Target, cytochrome c from Paenibacillus contaminans (possibly a single domain of the protein): MLTGIAALLFFTACGQGTNAAGDHGTASAEAARAEALYKKQCLSCHGANLEGKVGPDLRKVGSKLDEEQIAAILRDGAKGMPAFSKMLNDEEIEALARWLSRNN

Starting design, a 72-residue minibinder: SEAARERLLEFQPEIWRFVQRRGPSPAEEIYELLRRNVEDPREIVELLRLIREMWPDLDREEFNRVIRRLEQ

Modelled complex:
């Protein structure tokens, strides 16, 4: 019965401790997810380095639009750019918008 | 479907160009693009339906006419 404590304590941490960092502050994990989403969903039109292709250059988008404006464009689309509200959930759209808004 | 969303990524830049050039009525050009690259007509129909939904400002009736042709 008491052996569960030893497993809960740090003696089993040797095997399972990948949870050590915990959630790592939500912002860091969110940024990583947003970067992955960008590479999968946006890169073909906006470039691997946000430099623009058929879609506009995004390297200064955070200086032109705030996070909420970017999220609205992602949800609703713009001329030529697809609406992502059917492809991405709200958390994904918000993460992507926040990540993009940091590009000044 | 997930497969259709993955396939759509291949065509998004060209679709963007057609929409900019043709405004609300690019469905025939999009169909021709898909026909050249997608062998299964059922997949083409699925892609056309997804495109119609992802670009909501486009002429839905134009897309519906193309889809009906393929479903016959």
């Amino acid at each position: 019965m008491l052996t569960g404590i030893a497993a809960l304590l740090f003696f089993t941490a040797c095997g399972q401790g990948t949870n050590a960092a915990g959630d790592h502050g939500t912002a860091s994990a969110e940024a990583a997810r947003a970067e992955a989403l960008y590479k999968k969903q946006c890169l073909s039109c906006h470039g691997a380095n946000l430099e623009g292709k058929v879609g506009p250059d995004l390297r200064k988008v955070g200086s032109k639009l705030d996070e909420e404006q970017i999220a609205a464009i992602l949800r609703d689309g713009a001329k030529g750019m697809p609406a992502f509200s059917k492809m991405l959930n709200d958390e994904e759209i918000e993460a992507l918008a926040r990540w993009l808004s940091r590009n000044n | 479907s997930e497969a259709a969303r993955e396939r759509l990524l291949e065509f998004q830049p060209e679709i963007w160009r057609f929409v900019q050039r043709r405004g609300p009525s690019p469905a025939e050009e999009i169909y021709e693009l898909l026909r050249r690259n997608v062998e299964d007509p059922r997949e083409i129909v699925e892609l056309l339906r997804l495109i119609r939904e992802m670009w909501p400002d486009l002429d839905r009736e134009e897309f519906n006419r193309v889809i009906r042709r393929l479903e016959q």

The site on the target comprised helical residues K40, Q41, S44–H46 and D76, and loop residues V54–P56, G77–F84, K86 and M87. The binder faced it with helix 1, the end of helix 3 and the following loop. All structures were computed, and the effect of each sequence change was inferred from a prediction rather than measured. Changes always refer to the binder, and each mutant was made from and compared with the baseline, the best design up to that point.

Binding was assessed for the mutant carrying E6→R, L9→Y, R17→K and Q20→Y in helix 1; it was predicted to bind far less strongly than the starting design. No reliable pose emerged, so the new contacts are unknown. Binder E6 had formed a salt bridge with target K40, and L9 had rested against target K40 and Q41, whereas R17 and Q20 had only grazed the site. Reversing the charge opposite a lysine is a plausible cause, although the changes were not separated.

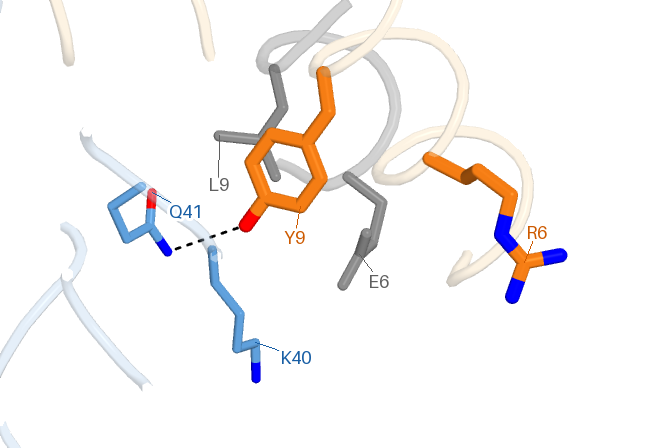
L9→Y and E6→R beside target K40 and Q41, with old side chains in gray, new ones in orange and target residues in blue. Only one of the repeated predictions is pictured each time, with dashes for its possible hydrogen bonds; some don't hold up in repeat predictions, and the text doesn't count them.

Together, L8→I and Q20→E in helix 1 were predicted to leave the binder holding the target more tightly. L8 had made no stable contact, but I8 lay against target M87, a suitable nonpolar partner. E20 remained marginal, near target K79 and G80, and formed no salt bridge. The new hydrophobic contact may explain the gain, but neither change was tested alone. Both entered the baseline.

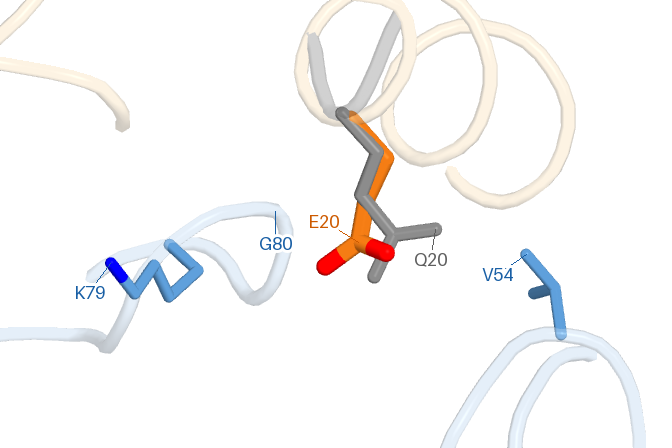
Q20→E with target V54, K79 and G80.

With Q12→M in place in helix 1, predicted binding was stronger than for the baseline. The glutamine had only brushed target Q41, C45, P82, F84 and M87, whereas methionine settled against P82 and F84. A flexible nonpolar chain probably suited these rings better than a polar amide did. Binder W16 also gained contact with target P82, while binder R22 came near the like charge of target K79. M12 was retained.

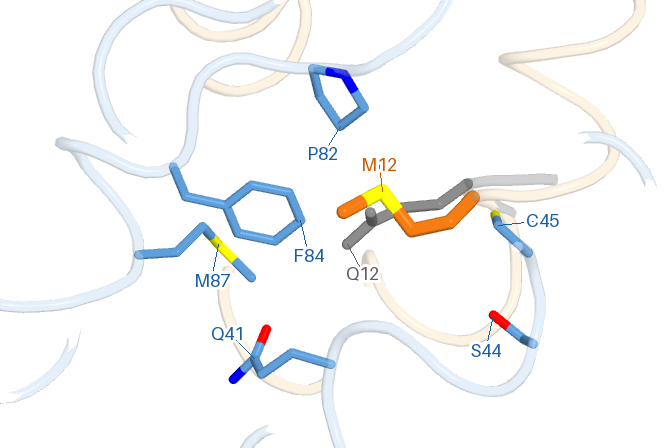
Q12→M with target Q41, S44, C45, P82, F84 and M87.

The mutant combining A4→V, P13→A, S25→N and D57→G engaged the modelled target more strongly than the baseline did. Only position 13 touched the target, and alanine made lighter contact with target S44 and C45 than proline had. Elsewhere, binder W16 exchanged target P82 for H46, binder W55 and P56 gained packing against target G80 and G77, respectively, and R22 no longer approached K79. Removing a proline from helix 1 may have let the binder seat differently, but no change could be credited individually. All four were carried forward.

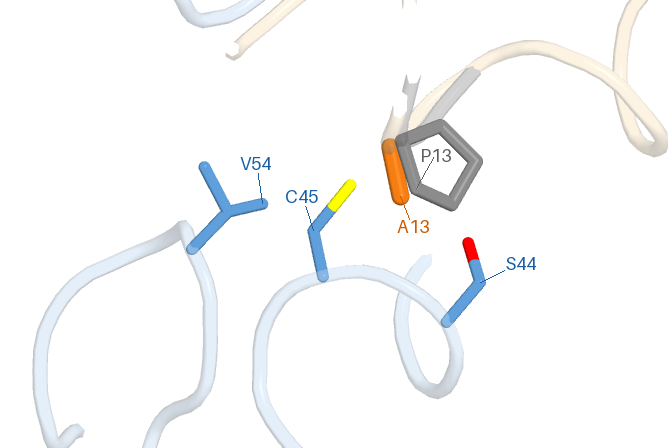
P13→A with target S44, C45 and V54.

Given W16→D in helix 1, the binder was expected to bind the target far less readily. The tryptophan had been surrounded by target C45, H46, V54, G55, P56, G80 and M81, and the mutant yielded no dependable pose. A short, charged aspartate presumably could neither fill this largely nonpolar pocket nor repay the cost of shedding water there. W16 was kept.

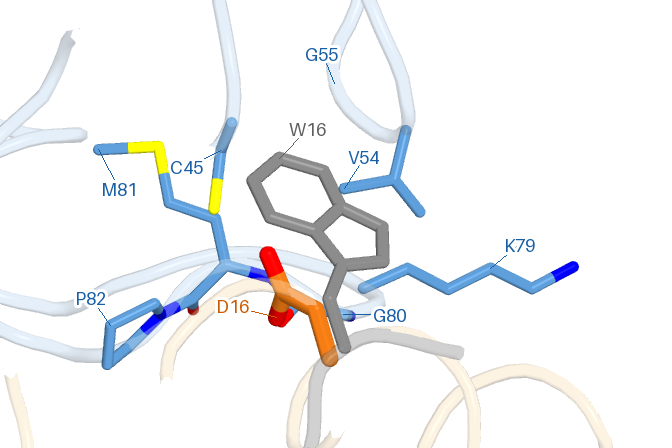
W16→D, laid onto the baseline pose, with target C45, V54, G55, K79, G80, M81 and P82.

The mutant with A13→V, W16→Y, E20→Y and W55→F was predicted to bind much more weakly than the baseline. Y16 retained only target V54 and G80 from the tryptophan's pocket. In the loop after helix 3, F55 still touched target P82 but lost the hydrogen bond to the backbone of G80, since phenylalanine has no ring NH to donate. V13 met target S44, Y20 found no lasting partner, and binder M12 left target P82 and F84. The smaller rings at 16 and 55 were the likeliest causes, and the mutant was discarded.

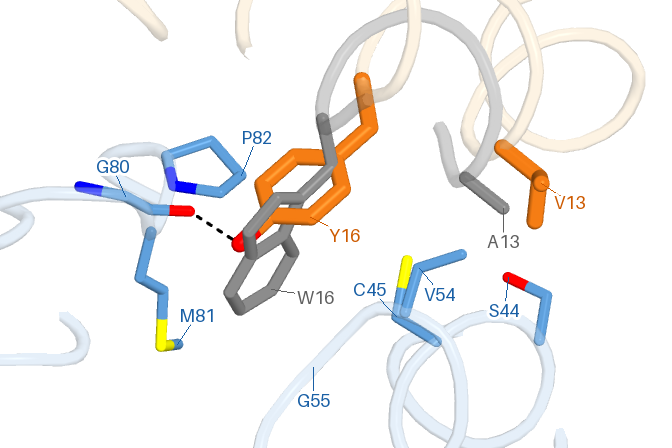
W16→Y and A13→V with target S44, C45, V54, G55, G80, M81 and P82.

A3→R in helix 1 and F63→I in helix 4 left the binder holding the target about as tightly in the prediction. Neither position contacted the target consistently before or after, and the baseline stood.

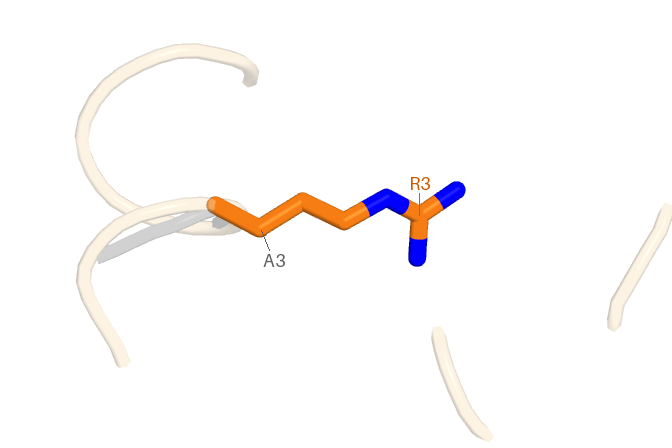
A3→R, with no target residue close enough to be drawn.

With E6→R, V19→T, E20→Q and L50→M in place, computed binding was far weaker than for the baseline. R6 lost the salt bridge to target K40, and the more polar T19 lost valine's contact with target G80. Q20 and, in helix 3, M50 stayed peripheral. Binder W16 gained a hydrogen bond to the G80 backbone but lost target H46, P56 and M81, suggesting that it had slipped partly out of its pocket. The changes could not be weighed separately, and none was kept.

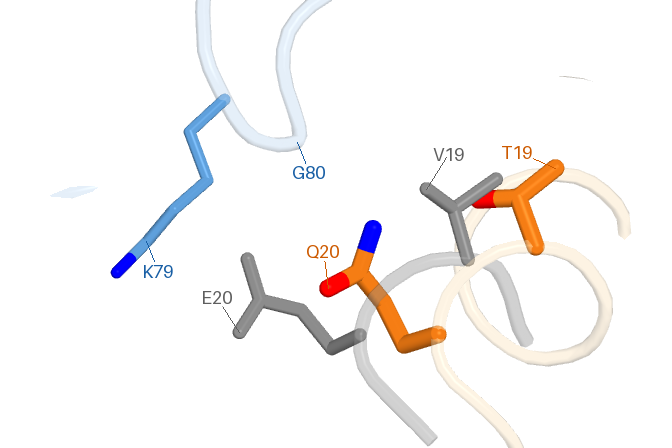
E20→Q and V19→T with target K79 and G80.

The F18→L mutant was predicted to engage the target about as strongly as the baseline did. Although position 18 lies in helix 1, neither side chain made regular contact with the target. The change was not adopted.

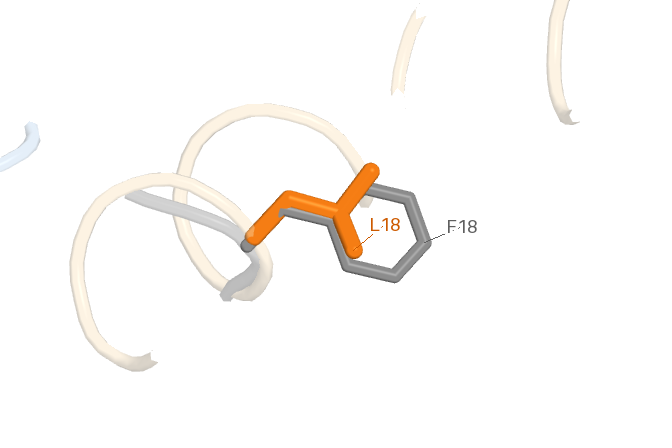
F18→L, with no target residue near enough to be shown.

Carrying W16→V, E20→Y, W55→Y and P56→H, the binder was expected to bind much less readily. V16 reached only target V54, and Y55 kept target P82 without the hydrogen bond to G80. Y20 now lay against G80, which binder V19 had left. In the loop, H56 gave up proline's contact with target A78 but kept G77 and hydrogen-bonded to the backbone of D76. These additions at the rim apparently could not make up for both tryptophans, and the baseline was unchanged.

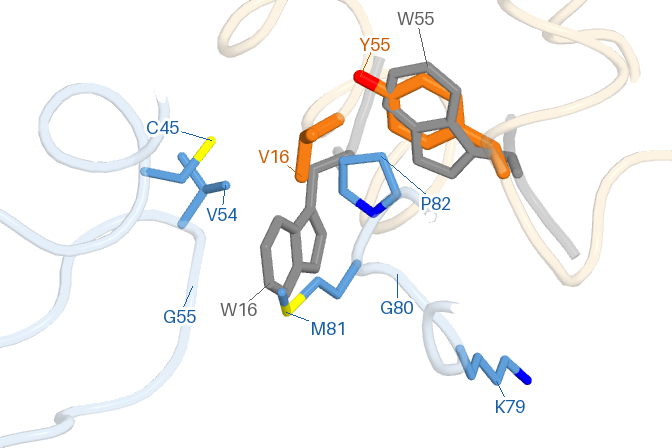
W16→V and W55→Y with target C45, V54, G55, K79, G80, M81 and P82.

Binding was next assessed for M12→L with W16→Y; this mutant was predicted to bind far less strongly than the baseline. L12 lost target P82 and F84 and merely skimmed Q41, S44 and C45. Y16 hydrogen-bonded to the backbone of target V54 but again packed only against V54 and G80. A new polar bond thus seemed a poor exchange for the broad indole ring, though leucine may have shared in the loss. Both changes were dropped.

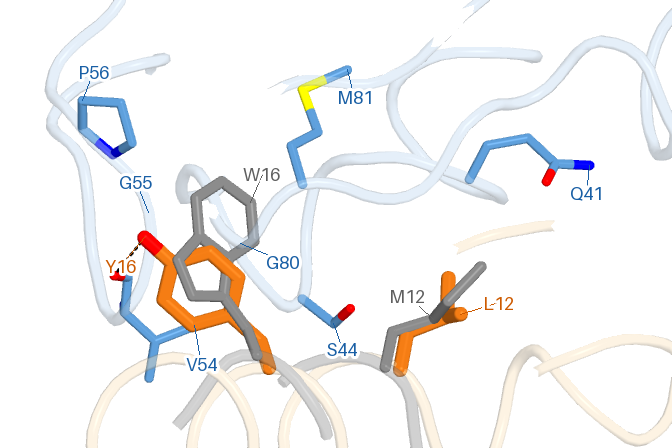
W16→Y and M12→L with target Q41, S44, V54, G55, P56, G80 and M81.

E6→Y and A13→Q together were predicted to leave the binder holding the target much less tightly. The uncharged Y6 scarcely reached target K40, and the salt bridge was gone. Q13 made more contact than alanine had, lying against target S44, C45 and V54 and hydrogen-bonding to the S44 backbone. However, binder L9, W16 and R17 lost target K40, H46 and V54, respectively. Either the missing charge or a longer side chain propping up helix 1 could have been responsible, and neither change was retained.

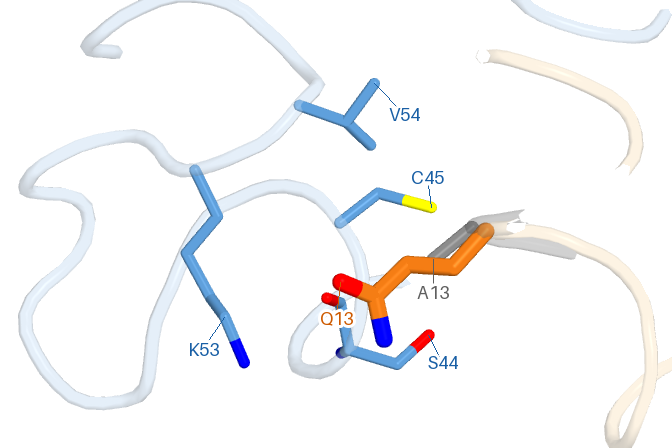
A13→Q with target S44, C45, K53 and V54.

With L70→V in place in helix 4, modelled binding was about the same as for the baseline. Both leucine and valine lay outside the interface, and L70 was kept.

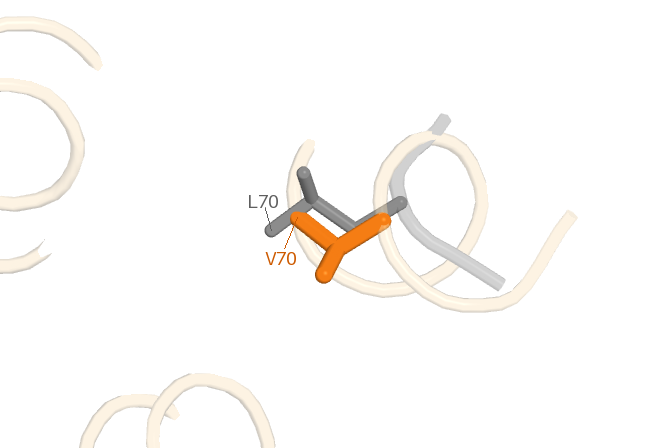
L70→V, with no target residue close enough to be drawn.

The mutant with R17→K and W55→F was predicted to engage the target far less strongly than the baseline did. K17 only grazed target V54, against which arginine had packed. F55 again kept target P82 but lost both packing and hydrogen bonding at G80. Binder P56 also left target G77 and A78, and M12 left F84, although W16 gained P82. This suggested that W55 helped hold its loop against the target, but a contribution from K17 could not be excluded. The mutant was set aside.

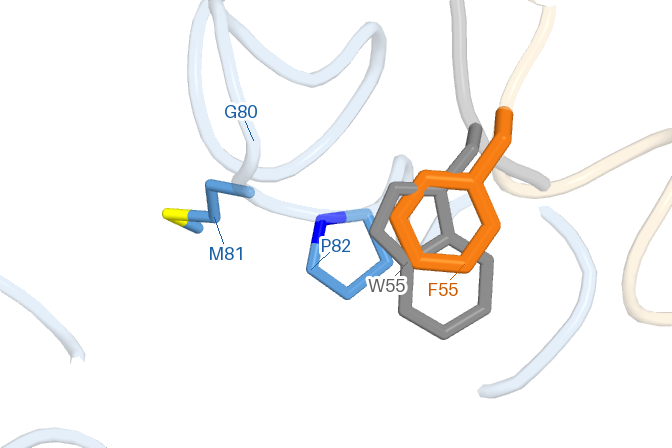
W55→F with target G80, M81 and P82.

Bearing R49→K in helix 3 and F63→I in helix 4, the binder was expected to bind about as before. Neither position had a stable target partner. Binder E20 gained a hydrogen bond to the backbone of target G80 without evident benefit, and the baseline remained.

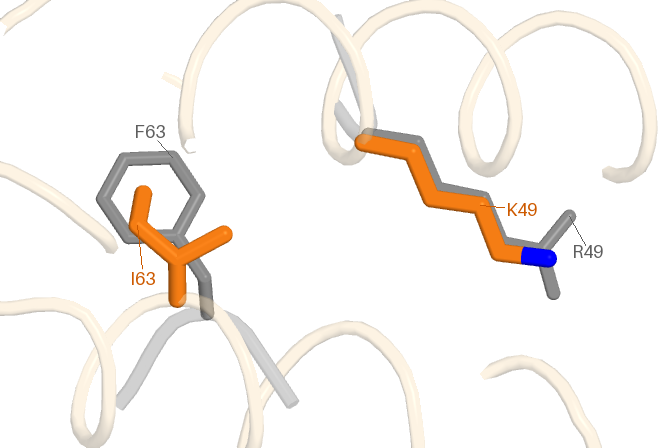
R49→K and F63→I, with no target residue near enough to be shown.

The mutant carrying R5→K, I8→F, L9→I and M12→L in helix 1 was predicted to bind much less strongly than the baseline. K5 and F8 preserved contact with target M87, and K5 added a hydrogen bond to the backbone of target K86. I9 lost target K40, and L12 touched C45 and P82 but not F84. Farther away, binder W16 and W55 gained target P82 and M81, respectively, but V19 and P56 lost their packing, and R22 again neared target K79. These chemically conservative changes may have shifted the whole binder by altering the shape of its helix face. None was kept.

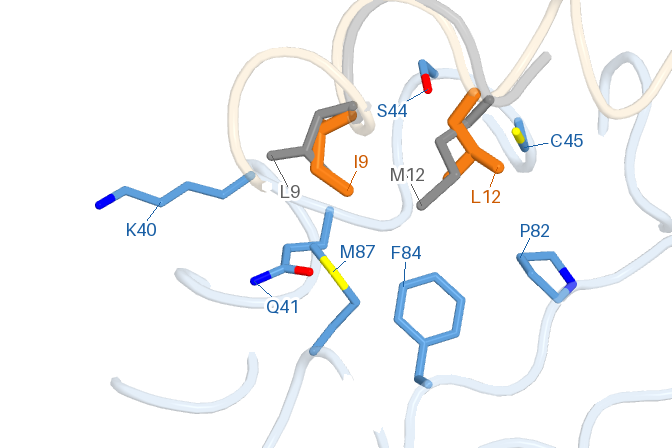
M12→L and L9→I with target K40, Q41, S44, C45, P82, F84 and M87.

Combining A3→R with F18→L left predicted binding about as tight as the baseline's. Both helix 1 positions stayed clear of the target, and the pair was not adopted.

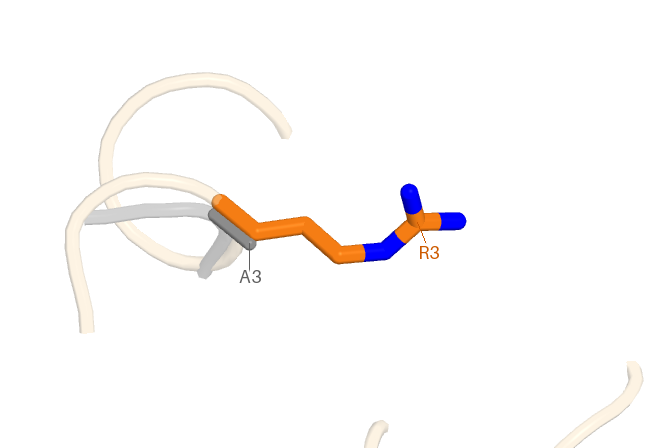
A3→R, with no target residue close enough to be drawn.

With A3→R alone in place, computed binding was about the same as for the baseline. Like alanine, the arginine found no lasting partner on the target, and A3 was kept.

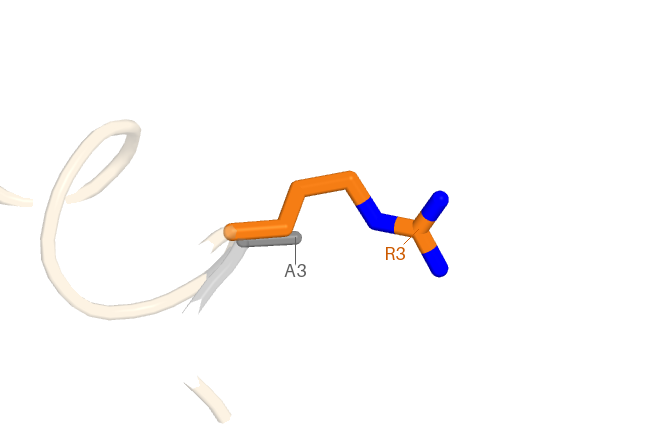
A3→R, with no target residue near enough to be shown.

The best design overall carried A4→V, L8→I, Q12→M, P13→A, Q20→E, S25→N and D57→G. It had a confidently modelled interface and was predicted to bind far more strongly than the starting design.

Final design: SEAVRERILEFMAEIWRFVERRGPNPAEEIYELLRRNVEDPREIVELLRLIREMWPGLDREEFNRVIRRLEQ

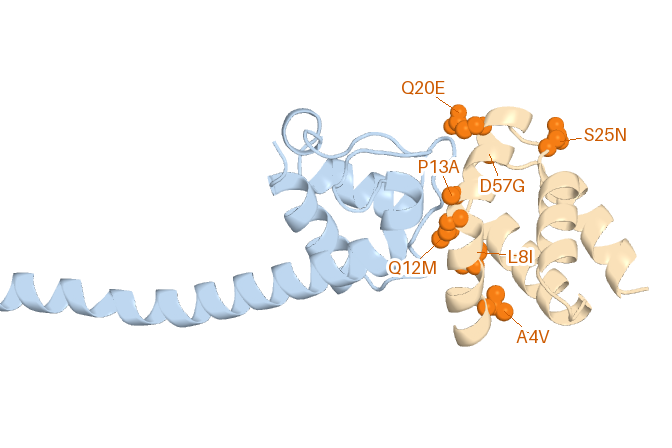
The final complex, with the target in pale blue, the binder in pale orange and side chains that differ from the start as orange spheres.

The predictions favored a binder that filled the pocket lined by target C45, H46, V54–P56, G80 and M81 with tryptophan at position 16, and placed methionine at 12 against target P82 and F84. Changes at these two positions were the only interface changes tested singly. On evidence from combined changes, they also favored tryptophan at 55 to hydrogen-bond to the target G80 backbone, glutamate at 6 opposite target K40, and a small residue at 13. Around these, binder R5, I8, L9 and M54 covered target M87, R17 met V54, V19 met G80, and P56 lay against G77 and A78. Binder E53 beside target K86 and the backbone hydrogen bond from M54 to target A83 were present throughout the comparison of start and final designs, but neither residue was varied.

The predictions argued against smaller or charged residues at 16, and against combinations that removed the indole at 55, the negative charge at 6 or the methionine at 12. Added hydrogen bonds did not rescue mutants that had lost packing, and the changes tried at positions 3, 18, 49, 63 and 70 made little difference to predicted binding.